Engineer: The starting design is an antibody Fv against a head-tail adaptor protein.

Target: MLACTETITHIRLCYDRKTDLESYICTAIHGVSWFGKLIATPENKGLTGAAKITVRIPEDAMPDITIRNGDFIVRGAVDAIETQADLKGLEYFTVLSVGDNRRSRRKDLRHWAVSGA

Starting design: VH: EVQLQESGPSLVKPSQTLSLTCSVTGDSITRGFWSWIRKFPGNKLEYMGYISTSGSTSYHPSLKSRISITRDTSKNQYYLQLNSVTTEDTATYYCASKRGRVWGAGTTVTVSS VL: DIVLTQSPATLSVTPGDSVSLSCRASQSVSSNLHWYQQKSHESPRLLIKYAKRLHSGIPSRFSGSGSGTDFTLSINSVETEDFGMYFCQQTFEYPLTFGGGTKLEIK

The predicted pose of the binder on its target:
């Protein structure tokens, strides 16, 4: 079943000019659908080959955040990271496109489509 | 203002355990990732590993069998233990925030009989 | 492991010269490349983060460029306090690695 029952973590590197501090902000998003498959080797937890991952986030499941190209989406929950290297061993992708499919006449089909590799 | 200071012996005999302390002031060690880095003679830098906000650790694969990084949050200190040292472990050892924004002054450790 | 190759190993210049230091990665690190300076008898100091972002308190004569595998640290009009070692570091993949360094020395 491809129901909207998964949890993902949105991760963005944010910069505060006043403190000159970069930090990764992790936001959990519940009730999403994850499509696609990471092609992994035994030692590699990232994408191998041409796999494309798409996450659908129903309109009512989306927190008050903006997802941008270059952000990370992790399958599951992540509390904190300090570098991209900290994603090793996790199933994740870098966002390459964000689609706004909220204009459907059927409210249960309104969603954000987030894709990457 | 965050400050880091290394302490420990400057001379260790081969096959012994090297133990170093990093004392952190100006921030809690539970609020970031804290690392050990060493600089060999000849200016080669090696990232040895870190301890995370939760106390989890990650180590350089070449050191994994003999390195341990621990902490004592009540003293705001974290520690390096490197077992079974050889002369190839002679280096200047630094503690640092993982993102490299703050480094200690460094302590030179010589492994010699 | 991602190898970072810095060139040249040594760069001899006169104060006032403009210079570029190279760091090449064995595979893409995206923008996860950082530059440090280490002067004699000092700890490393962060200069440039995420390839291009100047760290607070670093003079504007320093700049960084590149992404992927090829990165450059540039110093416009070298000053006497700039002599020392320069290292690049990647944070894309464990183990985190440093380049071998470029020594900037007075001619």
């Amino acid at each position: 079943m491809l129901a909207c029952t998964e949890t993902i973590t949105h991760i963005r590197l944010c910069y505060d000019r006043k403190t000159d501090l970069e930090s990764y902000i992790c936001t959990a998003i519940h009730g999403v659908s994850w499509f696609g498959k990471l092609i992994a080797t035994p030692e590699n937890k990232g994408l191998t080959g041409a796999a494309k991952i798409t996450v659908r986030i129903p309109e009512d499941a989306m927190p008050d955040i903006t997802i941008r190209n270059g952000d990370f989406i992790v399958r599951g929950a992540v509390d904190a990271i300090e570098t991209q290297a900290d994603l090793k061993g996790l199933e994740y992708f870098t966002v390459l496109s964000v689609g706004d499919n909220r204009r459907s006449r059927r409210k249960d089909l309104r969603h954000w489509a987030v894709s990457g590799a | 203002e965050v400050q880091l200071q290394e302490s420990g012996p400057s001379l260790v005999k081969p096959s012994q355990t090297l133990s170093l302390t990093c004392s952190v002031t100006g921030d809690s060690i539970t609020r970031g990732f804290w690392s050990w880095i060493r600089k060999f003679p000849g200016n080669k830098l090696e990232y040895m590993g870190y301890i995370s906000t939760s106390g989890s650790t990650s180590y350089h694969p070449s050191l994994k069998s003999r390195i341990s990084i621990t902490r004592d949050t009540s003293k705001n200190q974290y520690y390096l233990q490197l077992n079974s040292v050889t002369t190839e472990d002679t280096a200047t050892y630094y503690c640092a925030s993982k993102r490299g924004r703050v480094w200690g002054a460094g302590t030179t450790v010589t492994v010699s009989s | 492991d991602i190898v970072l190759t810095q060139s040249p190993a040594t760069l001899s210049v006169t104060p006032g010269d403009s210079v570029s230091l190279s760091c090449r990665a064995s595979q893409s690190v995206s923008s996860n490349l950082h530059w440090y300076q280490q002067k004699s008898h000092e700890s490393p100091r962060l200069l440039i983060k995420y390839a291009k972002r100047l760290h607070s308190g670093i003079p504007s004569r320093f700049s960084g460029s590149g992404s992927g595998t090829d990165f450059t640290l540039s110093i416009n009009s070298v000053e006497t306090e700039d002599f020392g070692m320069y290292f690049c570091q990647q944070t894309f993949e464990y183990p985190l690695t440093f380049g071998g360094g470029t020594k900037l020395e007075i001619k």

How does it sit?

Analyst: The structures and binding effects here all come from computation, with nothing measured. H: and L: mark the binder's heavy and light chains, target residues have no prefix, and numbering is sequential along each chain.

The Fv covers two acidic stretches. Around D20 and E22, it forms salt bridges through L:K49, L:R53 and H:R101, while L:Y50 rests against L13 and E22. Along E82 to D86, H:F33 and H:R99 hold E82, H:K98 pairs with D86, and L:N32 hydrogen-bonds to Q84. The light chain's third CDR loop meets A85 backbone to backbone.

Engineer: What happens with L:S56V and L:Y94N together?

Analyst: The variant comes out ahead in the prediction and becomes the best design so far. L:V56 keeps the serine's contact and backbone hydrogen bond with D20. In the third loop, the tyrosine lay against A85 and D86 and hydrogen-bonded to D86, whereas asparagine only grazes A85. These contacts don't explain the gain, and this variant cannot separate the two mutations.

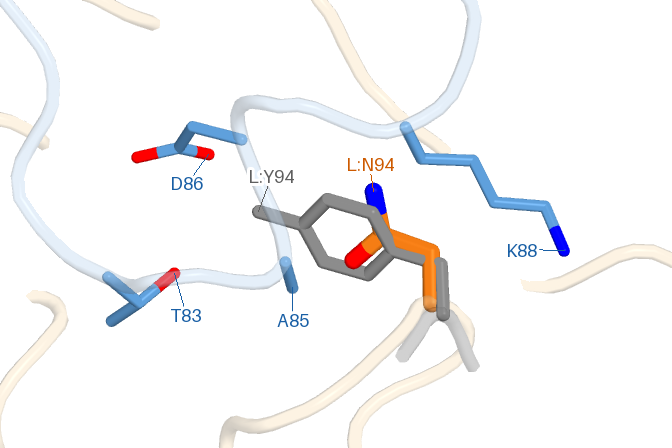
L:Y94N near T83, A85, D86 and K88, with the old side chain gray, the new one orange and target residues blue. Here and below, any dashes link polar atoms that lie close in one sampled model; only those that persist from model to model count as bonds in the text.

Engineer: And adding H:T53N with L:N32T?

Analyst: The modelled interaction gets much weaker. H:53, in the second heavy loop, only skims A80 with either residue. L:N32, in the first light loop, loses its hydrogen bond to Q84, perhaps because threonine is too short to reach. That is the likelier cause, though neither mutation appears alone.

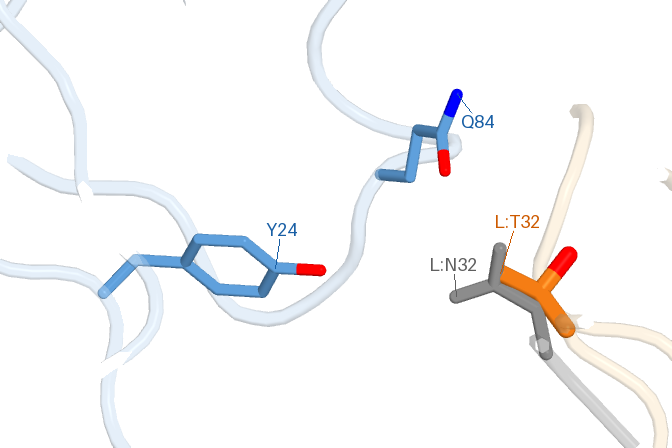
L:N32T with target residues Y24 and Q84.

Engineer: What about L:Y50W, in the second light loop?

Analyst: It is expected to reduce affinity. Tryptophan keeps the tyrosine's contacts with L13 and E22 and also reaches Y24. The contacts give no clear reason for the loss, but touching more of the target does not guarantee a better prediction.

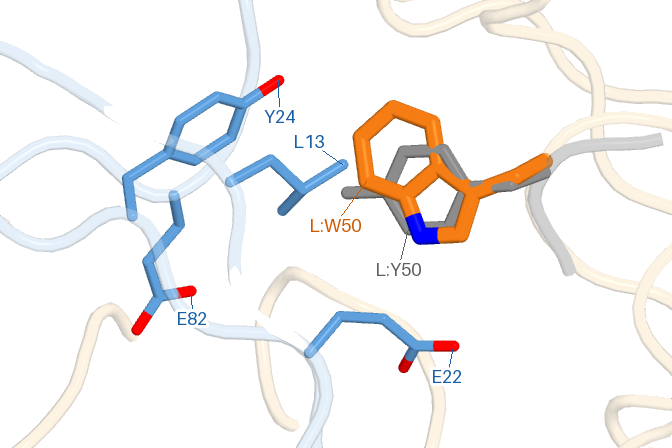
L:Y50W beside L13, E22, Y24 and E82.

Engineer: How do H:F33I and L:R53L fare?

Analyst: They come out far behind in the prediction. The complex has no reliable placement, so I can't describe new contacts. H:F33, in the first heavy loop, lay against I81 and E82, while L:R53 touched Y15 and paired with E22. Losing an aromatic ring and a charge may loosen both patches at once.

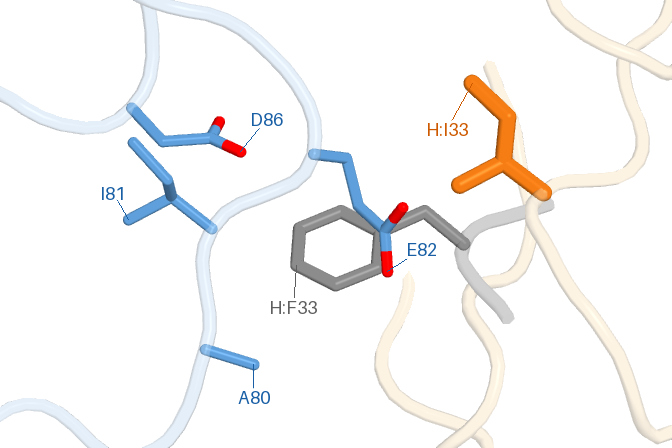
H:F33I with target residues A80, I81, E82 and D86.

Engineer: What does L:E93D do?

Analyst: The modelled interaction gets stronger, and the mutation joins the best design so far. Glutamate only brushed A85, but aspartate forms a salt bridge with K88. The charge is unchanged, so the shorter side chain probably positions it better. H:F33 also gains contact with D86, and L:N94 with A85.

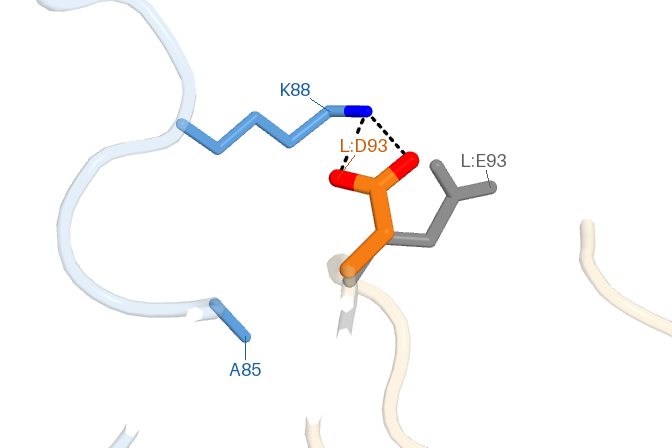
L:E93D beside A85 and K88.

Engineer: From there, what about L:Y50P?

Analyst: It is expected to reduce affinity sharply. Proline still touches E22 but gives up L13, and neighbouring L:K49 loses its salt bridge to E22. Removing the aromatic ring while constraining the backbone may disturb more of the loop than this one position.

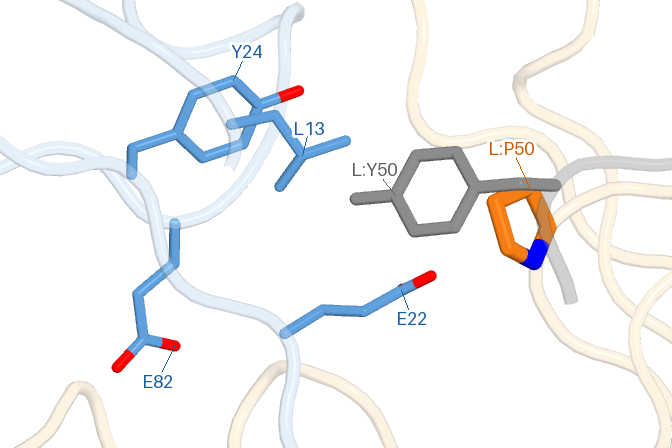
L:Y50P with L13, E22, Y24 and E82.

Engineer: And L:H55S, further along that loop?

Analyst: The prediction is about level, so histidine stays. Its hydrogen bond to D20 gives way to a faint contact from serine. That bond seems dispensable, perhaps because L:K49 and L:V56 also hold D20.

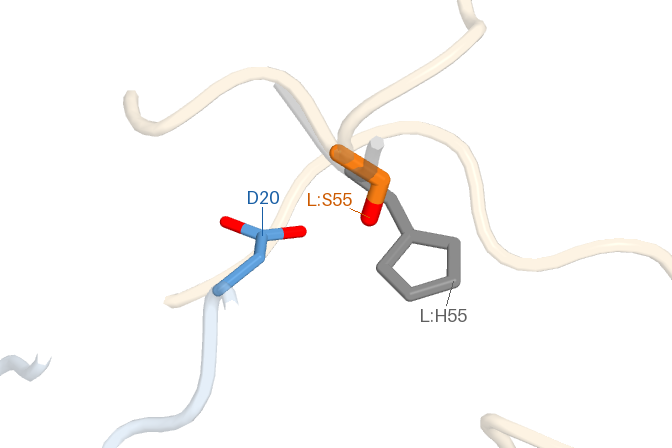
L:H55S next to D20.

Engineer: What follows from H:R99E with L:K49G?

Analyst: The modelled interaction gets far weaker. H:R99, in the third heavy loop, paired with E82 and hydrogen-bonded to the E22 backbone, while glutamate makes only a backbone hydrogen bond to E82. The framework lysine bridged to both D20 and E22, but glycine makes no lasting contact. Removing two positive charges and adding a negative one plausibly suits this acidic surface poorly, though the share of each mutation is unknown.

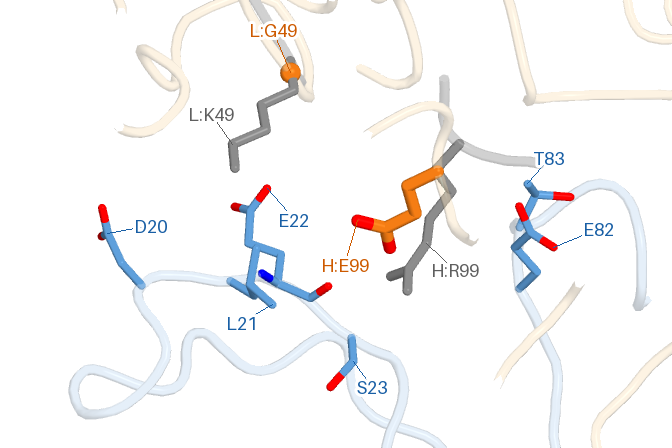
H:R99E and L:K49G among D20, L21, E22, S23, E82 and T83.

Engineer: How about L:F92L with L:D93A?

Analyst: That variant comes out well behind in the prediction. Leucine preserves the phenylalanine's Q84 contact and backbone bond to A85. Alanine cannot pair with K88, however, and L:N94 loses its hydrogen bonds to A85 and K88. I suspect the missing aspartate, without being able to clear the leucine.

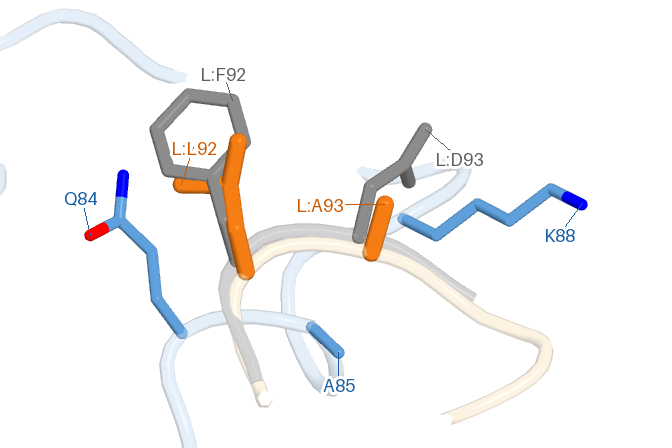
L:F92L and L:D93A near Q84, A85 and K88.

Engineer: And H:F33L together with L:T91R?

Analyst: A large reduction in affinity is expected, and the binding arrangement is too uncertain to read. H:F33 lay against I81, E82 and D86. L:T91 touched T83 and bonded backbone to backbone with A85, where a long arginine may not fit. Both variants replacing H:F33 unsettle the model, but each carries a second mutation.

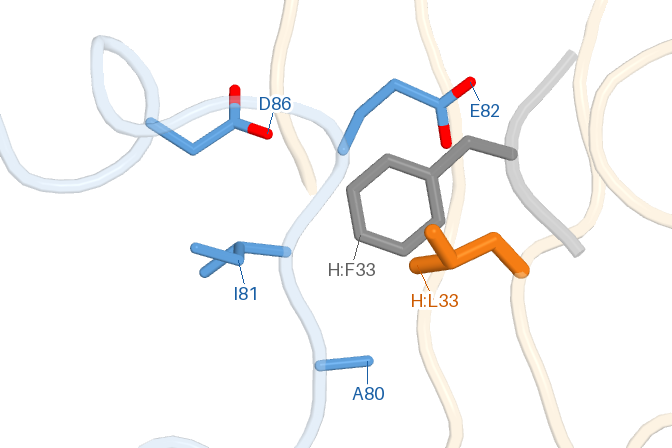
H:F33L with A80, I81, E82 and D86.

Engineer: What does L:D93S do alone?

Analyst: The modelled interaction gets much weaker. Serine hardly reaches A85 and loses the K88 salt bridge. Hydrogen bonds from H:F33 to E82 and from H:K98 to T83 also disappear. Taken with the glutamate and alanine results, this suggests the position needs both a negative charge and the right length.

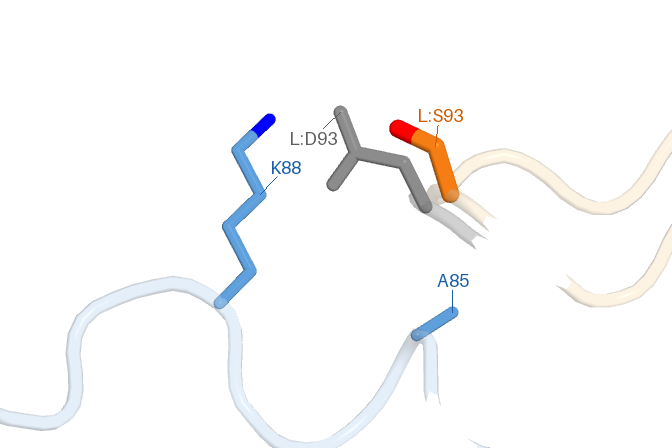
L:D93S beside A85 and K88.

Engineer: What about H:R99Y with L:Y50F?

Analyst: The pair comes out behind in the prediction. L:F50 keeps the contacts with L13 and E22. H:Y99 lies against E22 and hydrogen-bonds to the E82 backbone, but cannot replace arginine's salt bridge. The same heavy-chain bonds to E82 and T83 go too. The lost charge is a plausible cause, although the missing L:Y50 hydroxyl could matter.

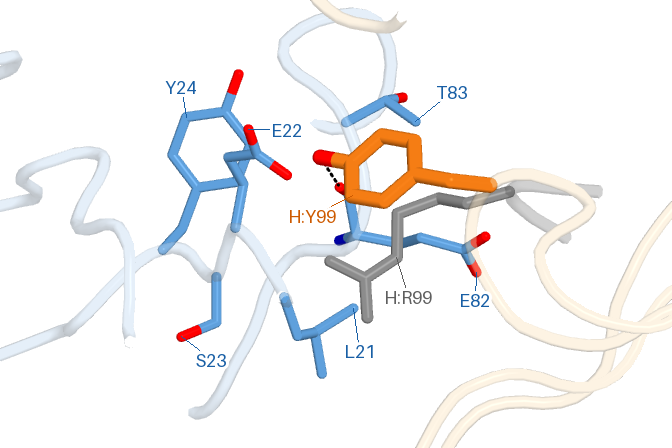
H:R99Y among L21, E22, S23, Y24, E82 and T83.

Engineer: And L:N94Y, restoring the starting residue?

Analyst: It is expected to reduce affinity. Tyrosine regains its hydrogen bond to D86 and touches A85 and K88, but asparagine's bond to the A85 backbone is lost, as is the H:F33 contact with D86. The smaller residue may let the loop sit better. This supports L:N94 in the present design, leaving the contribution of L:V56 unknown.

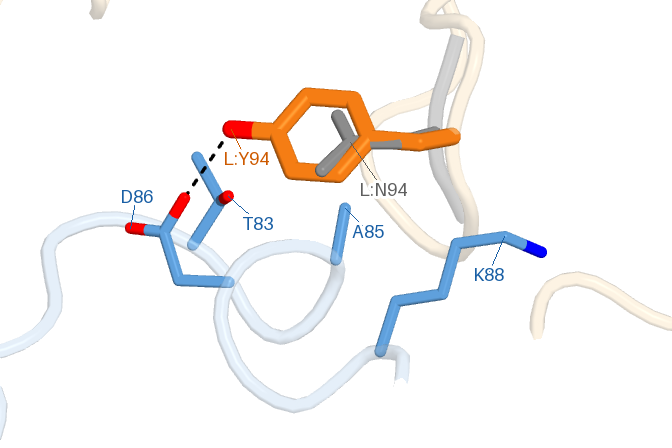
L:N94Y near T83, A85, D86 and K88.

Engineer: How does L:R53S fare?

Analyst: The modelled interaction gets weaker. Serine hydrogen-bonds to E22, but the salt bridge and Y15 contact are gone. H:R101, L:K49 and L:H55 each lose a hydrogen bond to D20 as well, suggesting that the long, charged arginine helps seat the whole patch.

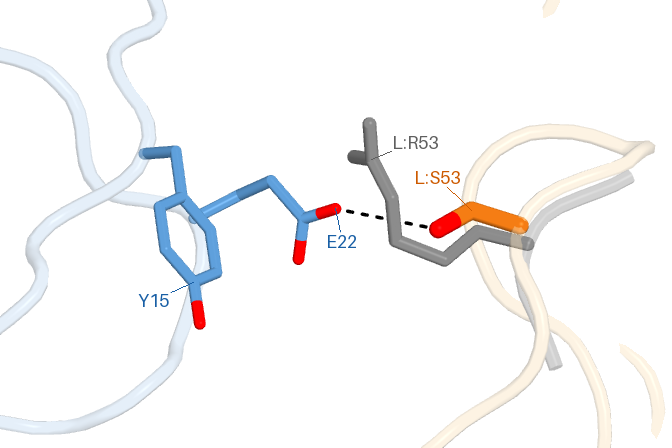
L:R53S with Y15 and E22.

Engineer: What about H:R101K with L:L54I?

Analyst: The variant comes out behind in the prediction. L:54 has little contact with D20 either way. In the third heavy loop, H:R101 touches L21 and hydrogen-bonds to the backbones of T19 and D20. Lysine keeps the D20 bond and pairs with E22, but loses T19 and L21. Arginine's broad guanidinium group may suit this backbone better, though the isoleucine could contribute.

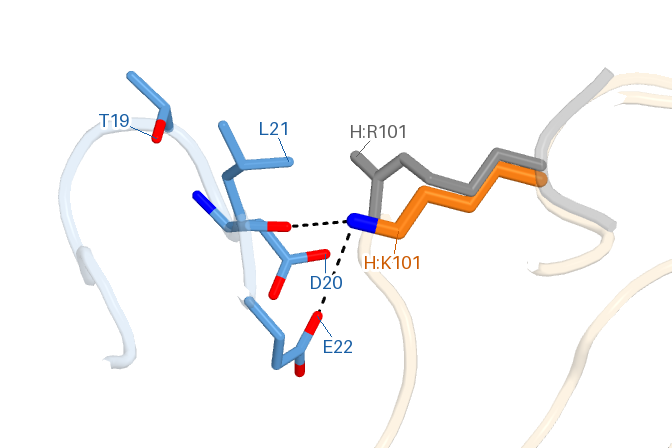
H:R101K beside T19, D20, L21 and E22.

Engineer: And H:R101V on its own?

Analyst: It is expected to reduce affinity. Valine keeps the L21 contact but loses both bonds to the target backbone. L:K49 also loses its salt bridge to D20, and L:H55 its hydrogen bond. Hydrophobic contact alone appears insufficient here.

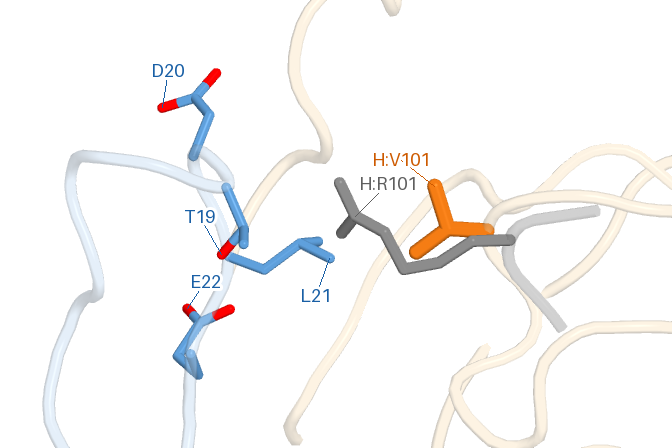
H:R101V beside T19, D20, L21 and E22.

Engineer: Which design is best overall?

Analyst: The one carrying L:S56V, L:E93D and L:Y94N. It comes out far ahead of the start in the prediction, with a confidently modelled interface.

Final design: VH: EVQLQESGPSLVKPSQTLSLTCSVTGDSITRGFWSWIRKFPGNKLEYMGYISTSGSTSYHPSLKSRISITRDTSKNQYYLQLNSVTTEDTATYYCASKRGRVWGAGTTVTVSS VL: DIVLTQSPATLSVTPGDSVSLSCRASQSVSSNLHWYQQKSHESPRLLIKYAKRLHVGIPSRFSGSGSGTDFTLSINSVETEDFGMYFCQQTFDNPLTFGGGTKLEIK

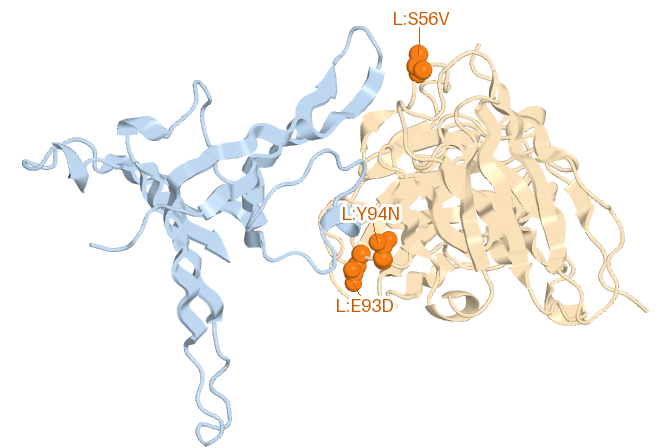
The final complex, with the target pale blue, the binder pale orange and side chains that differ from the start as orange spheres.

Engineer: So what does this target want from a binder?

Analyst: The predictions favor long, basic side chains facing its acidic patches: L:K49 and L:R53 at D20 and E22, H:R99 at E82 and H:K98 at D86, with H:R101 bonding to the T19 and D20 backbone. Opposite K88 they favor a short acid, L:D93, next to a compact polar L:N94 and the backbone pairing of L:T91 and L:F92 with A85.

They also favor keeping tyrosine at L:50 against L13, the H:F33 ring against I81 and E82, and L:N32 bonded to Q84. Single mutations support L:Y50, L:R53, L:D93, L:N94 and H:R101. The others rest on paired mutations or contacts alone, while L:55 tolerates serine.

The changes to avoid, by these predictions, are stripping positive charge near the acidic patches, neutralizing or lengthening L:D93, putting proline or tryptophan at L:50, and returning to tyrosine at L:94.